Fitting a nanobody to the helical face of an HPt domain

How does a binder cover a surface that is partly oily and partly polar? The site on this HPt domain-containing protein, from a Bacteroidales bacterium, is mostly helical and mixes aromatic and aliphatic side chains with charged ones. Burying the nonpolar groups is generally favorable, but polar groups stripped of water need new partners. All statements here about structures and binding come from computation, not measurement.

The target sequence is: MIDRTTFTSMYENFDKEVIDEIIEIFIREYPTRIKELEKDIQAHDFDSLAKHAHSIKGVIANFYDEDARQIAFQLEKKGKSLDSSGLDEDLLLLKKACEHLMAELNEIRKNYR

The starting nanobody is: QVQLVESGGGSVQAGGSLRLSCAASGNISSIYAMGWFRQGPGKEREGVASIIISAGLTYYTDSVKGRFTISQDNAKNTIYLQMNSLKPEDTAMYFCAGAESDIFAVMDGDYWDYWGRGTQVTVSS

Predicted complex (target, then binder):
Amino acid sequence: MIDRTTFTSMYENFDKEVIDEIIEIFIREYPTRIKELEKDIQAHDFDSLAKHAHSIKGVIANFYDEDARQIAFQLEKKGKSLDSSGLDEDLLLLKKACEHLMAELNEIRKNYR
Amino acid sequence: QVQLVESGGGSVQAGGSLRLSCAASGNISSIYAMGWFRQGPGKEREGVASIIISAGLTYYTDSVKGRFTISQDNAKNTIYLQMNSLKPEDTAMYFCAGAESDIFAVMDGDYWDYWGRGTQVTVSS
């Protein structure tokens, strides 16, 4: 869930088109990012898992959704520690959190179109 | 794997201008955002400006907005910081940083993966 107070405070003085574009970039790239994580888990490629999880964690941070960010961070930590436990469950949680995040972003971006 | 090299620092009087450069080399395909941080005497390091490489989207902290401009030359794998209307408060070591994610306004150094050695900017009154 987006911290709406922090999001608004951070972005209130930006051109609306800029905020709309950072939202659009995330939504457009999201399916590819999830497929990469799925591939990493299936291949037991922990280096790629840590790298790709780190990357989506950073993108999520732009939107101040701490819950989604923490799930991505958990995947990153497991990749760095070569921990294969619960990766499918973590990815499912990340998908659900990001789907909720994108729904919130689509609502918010109406104010920036 | 990634090396960031800053240049263009120096001394200038208040009201003057400087242009910093940061050239990236190595495995640069892993860099999605670049930015500038600074650390003044006795202060914590703070973000200054950032750019998302693929989209050219820029962010500035309030203290430099309107005075500083970040830009990129992707053919040279280089970003610039044009600093105009410089103030003594801008005196700092300026660091180039790179991130493996599309970081925009999050100027928390923990999200930035690569760092240059820094270049000194000194603004005299």
């Amino acid at each position: 869930m987006i911290d709406r107070t922090t999001f608004t405070s951070m972005y209130e003085n930006f051109d609306k088109e800029v905020i709309d574009e950072i939202i659009e970039i995330f939504i457009r790239e999201y399916p590819t990012r999830i497929k990469e994580l799925e591939k990493d888990i299936q291949a037991h490629d922990f280096d790629s898992l840590a790298k790709h999880a780190h990357s989506i964690k950073g993108v999520i941070a732009n939107f101040y959704d701490e819950d989604a960010r923490q799930i991505a961070f958990q995947l990153e930590k497991k990749g760095k520690s070569l921990d294969s436990s619960g990766l499918d469950e973590d990815l499912l949680l990340l998908k659900k959190a990001c789907e909720h995040l994108m729904a919130e972003l689509n609502e918010i971006r109406k104010n920036y179109r | 794997q990634v090396q960031l090299v800053e240049s263009g620092g120096g001394s200038v009087q208040a009201g003057g201008s400087l242009r910093l450069s940061c050239a990236a080399s190595g495995n640069i395909s892993s860099i999605y955002a670049m930015g500038w941080f600074r650390q003044g005497p006795g202060k914590e390091r703070e973000g200054v400006a950032s750019i998302i490489i693929s989209a050219g989207l820029t962010y500035y902290t309030d203290s430099v907005k309107g005075r500083f401009t970040i830009s990129q030359d992707n053919a040279k794998n280089t970003i610039y910081l044009q600093m105009n209307s410089l103030k003594p408060e801008d005196t700092a070591m300026y660091f180039c940083a790179g991130a493996e994610s599309d970081i925009f306004a999050v100027m928390d150094g923990d999200y930035w993966d690569y760092w240059g050695r820094g270049t000194q900017v000194t603004v005299s009154s």

Residues are numbered sequentially along each chain, not by an antibody scheme. At the start, the binder's CDR3 loop makes most of the contact, through E100 to V106, Y111 and D113, while CDR2 adds L57 and Y59. Each round makes one swap in the current lead, the best binder design so far.

Round 1 makes the swap N27→H in CDR1, where the asparagine has no lasting contact with the target. The change is predicted to be tolerated, with no real gain, and the starting design remains the current lead. Histidine finds no stable partner either, so the position probably lies outside the interface.

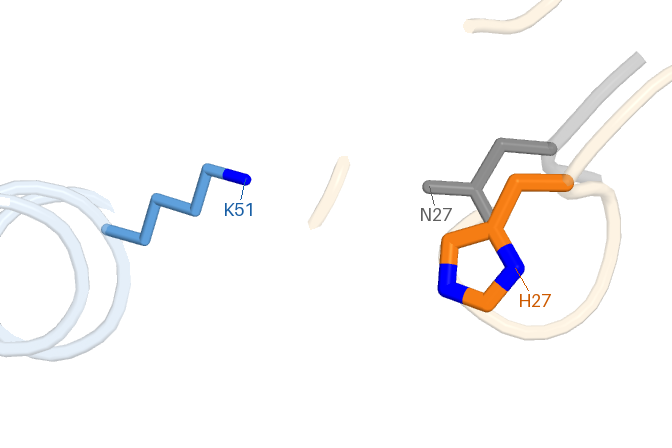
N27→H is shown with target K51, with the old side chain in gray, the new one in orange and the target in blue. Only one of the repeated predictions is pictured each time, with dashes for its possible hydrogen bonds; only those that persist from model to model count as bonds in the text.

Round 2 tries L57→T in CDR2, replacing a leucine that rests against target V18 and E21. The variant is a far poorer predicted binder and is dropped. It cannot be placed reliably on the target, so its contacts are unknown, but a shorter, more polar side chain may cover this patch badly.

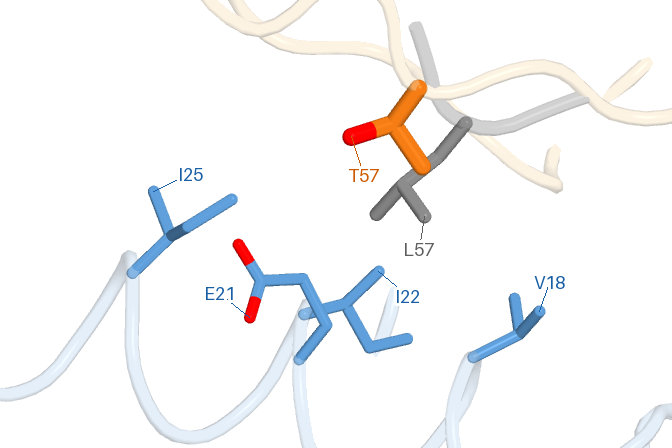
L57→T is shown with target V18, E21, I22 and I25.

In round 3, L57→A replaces the same leucine beside target V18 and E21. This design is predicted to bind more weakly and is set aside. Alanine only grazes V18. Elsewhere, binder Y111 gains target K57 while binder I103 loses target G58. Both swaps at this position suggest that leucine's nonpolar reach matters.

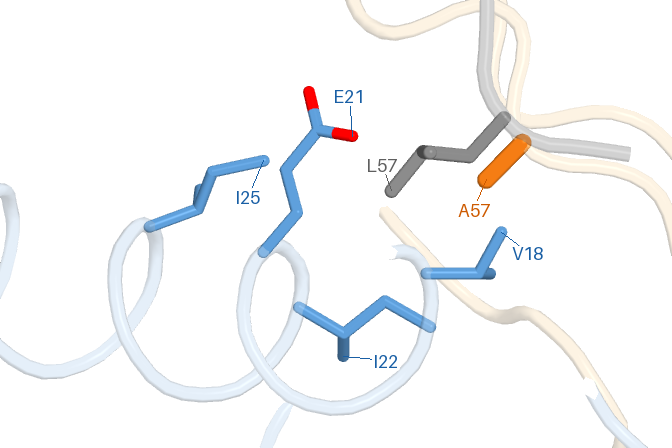
L57→A is shown with target V18, E21, I22 and I25.

Round 4 introduces I52→F at a CDR2 position with no consistent target contact. The swap is predicted to destabilize the complex and is not kept. Yet the new ring reaches target I25, and binder D102 now touches target V59. These added contacts do not explain the result.

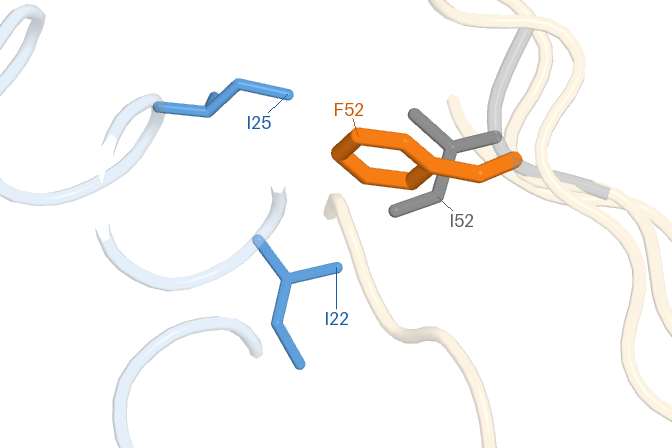
I52→F is shown with target I22 and I25.

Round 5 moves to CDR3 with F104→W. The phenylalanine sits among target Y11, F14, V18 and I22 and has a backbone hydrogen bond to target N62. Tryptophan gives a poorer predicted binder, so phenylalanine stays. The larger ring keeps those contacts and adds target I19, while binder V106 gains target Y64. The extra bulk may strain the fit, though the contacts alone show no defect.

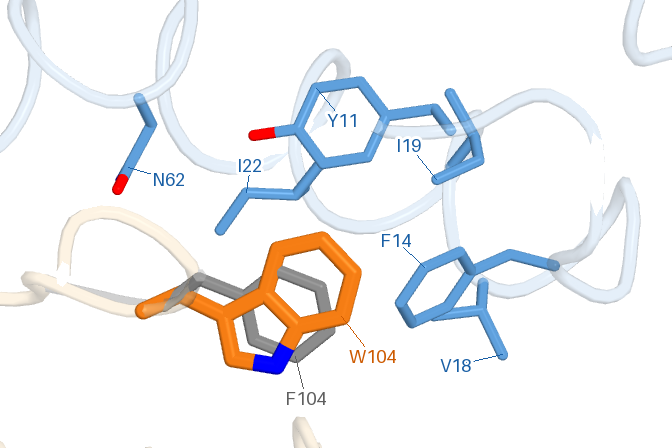
F104→W is shown with target Y11, F14, V18, I19, I22 and N62.

Round 6 makes V106→T, changing a CDR3 valine that lies against target A61. The swap is predicted to be damaging and is discarded. Threonine leaves A61 and merely brushes target N62, and binder Y111 loses its hydrogen bond to target R69. Since the two side chains have nearly the same shape, trading a methyl for a hydroxyl beside a nonpolar partner is a plausible cause.

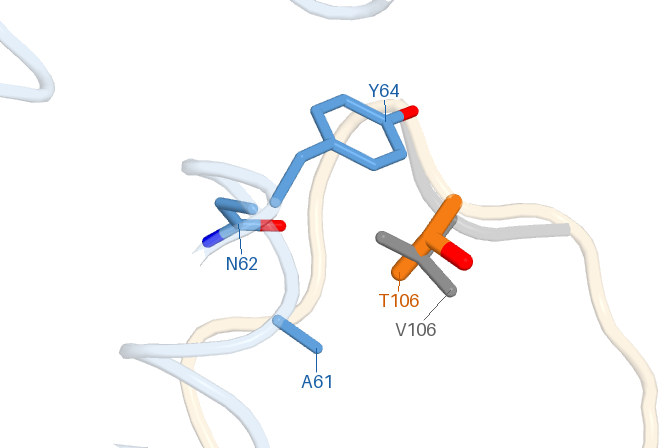
V106→T is shown with target A61, N62 and Y64.

In round 7, V106→Y replaces that same neighbor of target A61. Predicted binding is weaker, and valine is retained. Tyrosine touches both A61 and target Y64, but binder I103 comes off target G58. Taken with threonine, this suggests a position suited to something both compact and nonpolar.

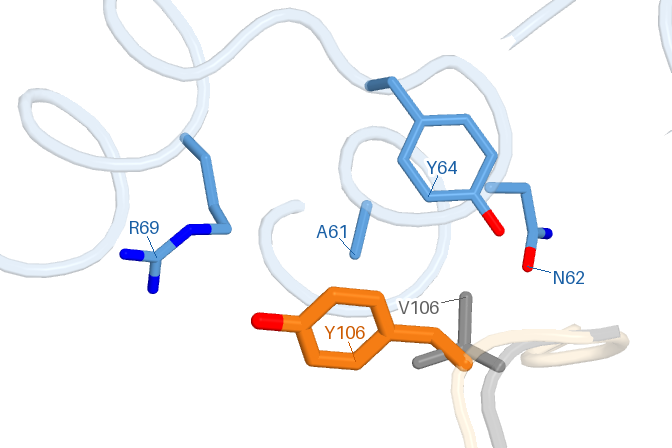
V106→Y is shown with target A61, N62, Y64 and R69.

Round 8 tries F104→I in the pocket formed by target Y11, F14, V18 and I22. The result is a poorer predicted binder, and the current lead stands. Isoleucine holds the backbone bond to target N62 but reaches only I22 within the pocket. Binder E100 trades its bond to target S55 for contact with target H54, binder V106 loses target A61, and binder Y111 loses its bond to target R69. An underfilled pocket seems to unsettle the whole loop.

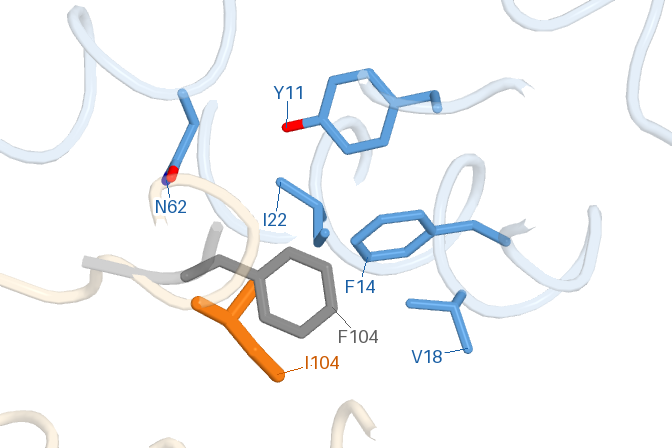
F104→I is shown with target Y11, F14, V18, I22 and N62.

Round 9 makes S101→Y, where a small CDR3 serine lies against target S55 and G58. This is predicted to destabilize the complex and is not adopted. Tyrosine keeps both neighbors, adds target V59 and H54, and hydrogen bonds to the histidine. However, the binder loses E100's backbone bond to target S55, D102's salt bridge to target R33 and I103's contact with G58. The ring probably wedges the loop away from the helix.

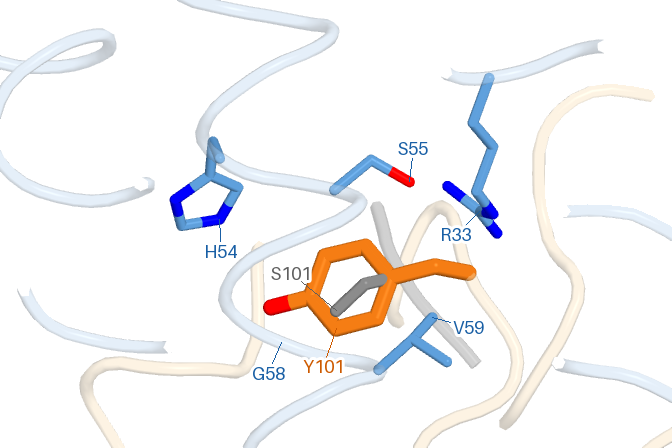
S101→Y is shown with target R33, H54, S55, G58 and V59.

In round 10, F104→R replaces the ring surrounded by target Y11, F14, V18 and I22. The design is predicted to bind far more weakly and is dropped. No dependable bound structure emerges. A likely reason is the high cost of taking a charge out of water and into a hydrophobic pocket.

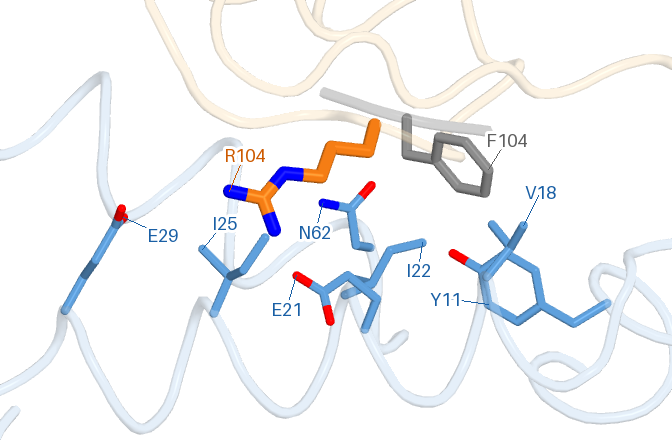
F104→R is shown with target Y11, V18, E21, I22, I25, E29 and N62.

Round 11 makes I103→L at the CDR3 residue lying over target G58. The variant is a better predicted binder and becomes the current lead. Leucine still covers G58, and binder Y111 gains contact with target K57. Glycine leaves the helix backbone exposed, and moving the side-chain branch one carbon outward may suit that surface. The K57 contact alone is no explanation, since it also appears with L57→A.

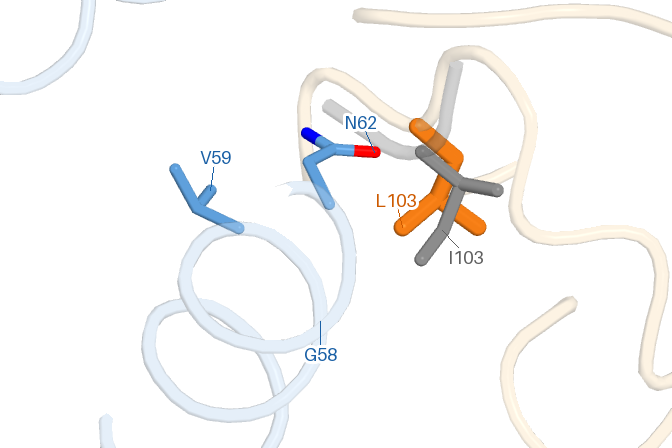
I103→L is shown with target G58, V59 and N62.

Round 12 applies S101→E to the new lead, in which the serine touches target S55. The swap is predicted to be severely damaging, so serine stays. The modelled complex is too uncertain to give contacts. As with tyrosine, there may be too little room, and glutamate would also bring a charge against the helix.

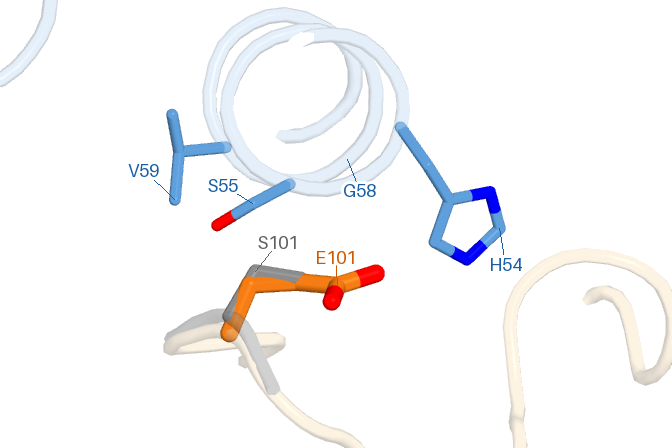
S101→E is shown with target H54, S55, G58 and V59.

Round 13 tries D113→S, replacing a CDR3 aspartate that hydrogen bonds to target H54. Predicted binding is essentially unchanged, and the swap is not carried forward. Serine hardly reaches H54 and binder Y111 loses its bond to target R69, but binder E100 gains a salt bridge to target K51. These polar changes may roughly cancel.

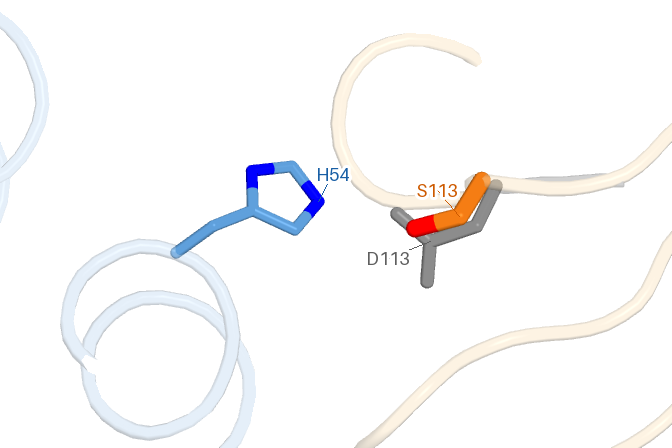
D113→S is shown with target H54.

Round 14 makes A105→L in CDR3, where the current lead's alanine touches target M10. Leucine is predicted to destabilize the complex greatly and is discarded. It contacts target Y11 instead of M10. That exchange hardly accounts for so large an effect, but the side chain may be too long to settle here.

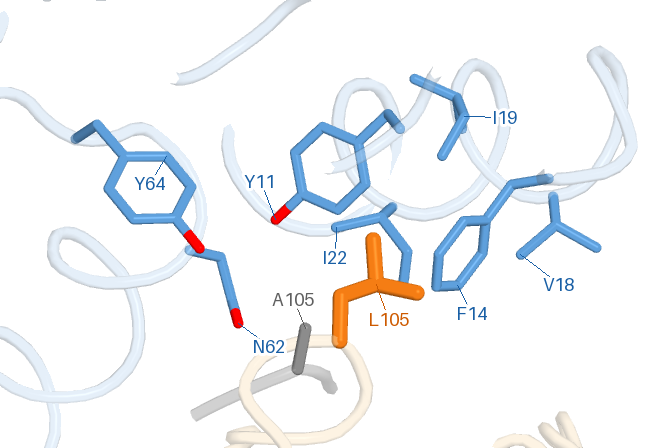
A105→L is shown with target Y11, F14, V18, I19, I22, N62 and Y64.

In round 15 the swap is D102→P. In the current lead, this CDR3 aspartate has a backbone hydrogen bond to target N62 and sits near the likewise negative target E29, without its initial salt bridge to target R33. The variant is predicted to bind more tightly and takes over as the current lead. Proline preserves the backbone bond and nestles against target I25 and V59. Relief of charge repulsion, new nonpolar contact and a stiffer loop could all contribute, and this one swap cannot separate them.

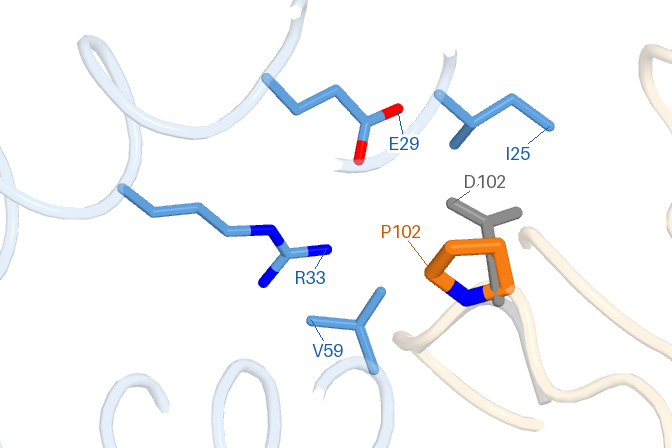
D102→P is shown with target I25, E29, R33 and V59.

Round 16 makes A105→V, again replacing the alanine beside target M10. This design is a far better predicted binder and is now the current lead. Valine contacts target M10, Y11, N62 and Y64 and adds a backbone hydrogen bond to N62. In CDR1, binder Y32 now touches and hydrogen bonds to target E29, while binder S101 gives up target G58 and bonds to the backbone of target V59. A short, branched side chain apparently fills space that alanine leaves empty and leucine overruns, although leucine was tested without binder P102.

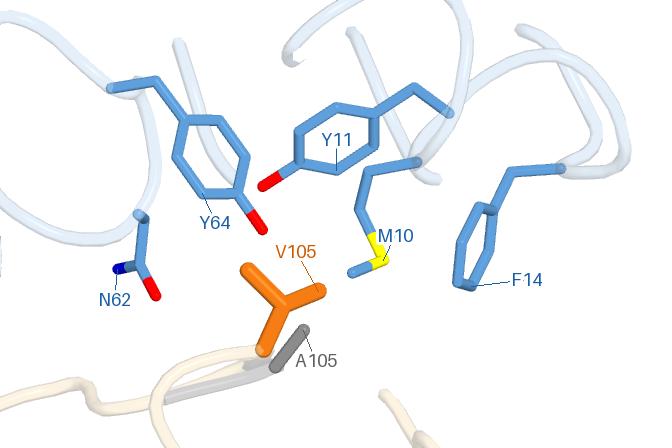
A105→V is shown with target M10, Y11, F14, N62 and Y64.

Round 17 tries F104→Y, adding a hydroxyl to the ring held by target Y11, F14, V18 and I22. The swap is predicted to be highly damaging and is not kept. Tyrosine retains only I22 and the backbone bond to target N62. Binder V105 picks up target F14, and binder Y32 no longer rests against target E29. The hydroxyl probably finds no partner in the pocket and displaces the ring.

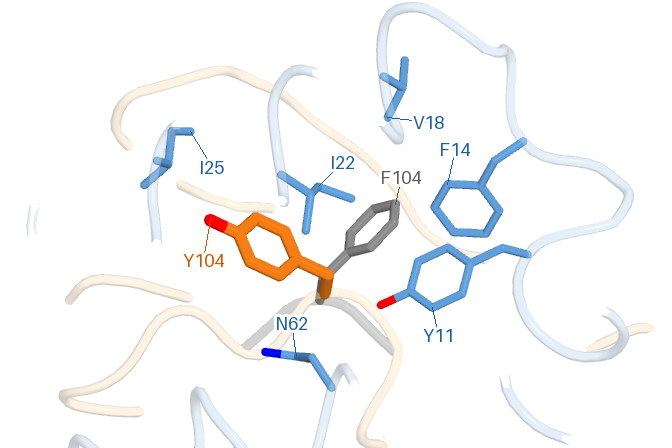
F104→Y is shown with target Y11, F14, V18, I22, I25 and N62.

Round 18 makes V105→M, replacing the valine that contacts target M10, Y11, N62 and Y64. The design is predicted to bind much more weakly, so valine remains. Methionine keeps M10 and Y11 and reaches target F14, but loses Y64 and N62, backbone bond included. Binder Y32 also parts from target E29, and binder Y59 from M10. As with leucine, a longer side chain seems to push the loop out of position.

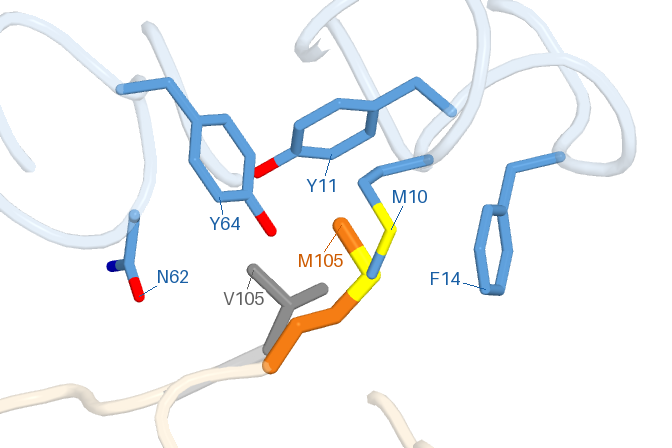
V105→M is shown with target M10, Y11, F14, N62 and Y64.

The best design overall comes from round 16 and carries I103→L, D102→P and A105→V. It is a far better predicted binder than the starting nanobody, and its interface is modelled with confidence.

Its sequence is: QVQLVESGGGSVQAGGSLRLSCAASGNISSIYAMGWFRQGPGKEREGVASIIISAGLTYYTDSVKGRFTISQDNAKNTIYLQMNSLKPEDTAMYFCAGAESPLFVVMDGDYWDYWGRGTQVTVSS

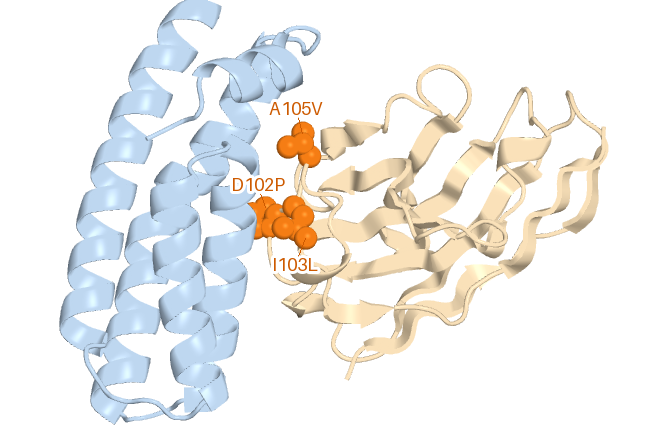
The whole final complex is shown with the target in pale blue, the binder in pale orange and the side chains that differ from the start as orange spheres.

Against this target, the predictions favor a closely fitted, mostly nonpolar stretch of CDR3. Binder F104 anchors it among target Y11, F14, V18 and I22, where phenylalanine outperforms the larger, smaller, polar and charged replacements tried. Around it, the preferred binder residues are a small serine at 101, proline at 102, leucine at 103 and compact valines at 105 and 106, with backbone hydrogen bonds tying the loop to target S55 and N62. In CDR2, the predictions favor leucine's nonpolar reach at 57. Binder Y32, Y59 and Y111 add contacts but are not tested directly, while binder positions 27 and 113 each tolerate the one swap tried.

The predictions disfavor shortening binder L57, putting bulky or long side chains at binder positions 52, 101, 105 or 106, adding a hydroxyl at 104 or 106, and placing an acid at 101 or 102. They also warn against choosing a larger residue simply because it touches more of the target, since a side chain is expected to help most when the rest of the loop stays seated.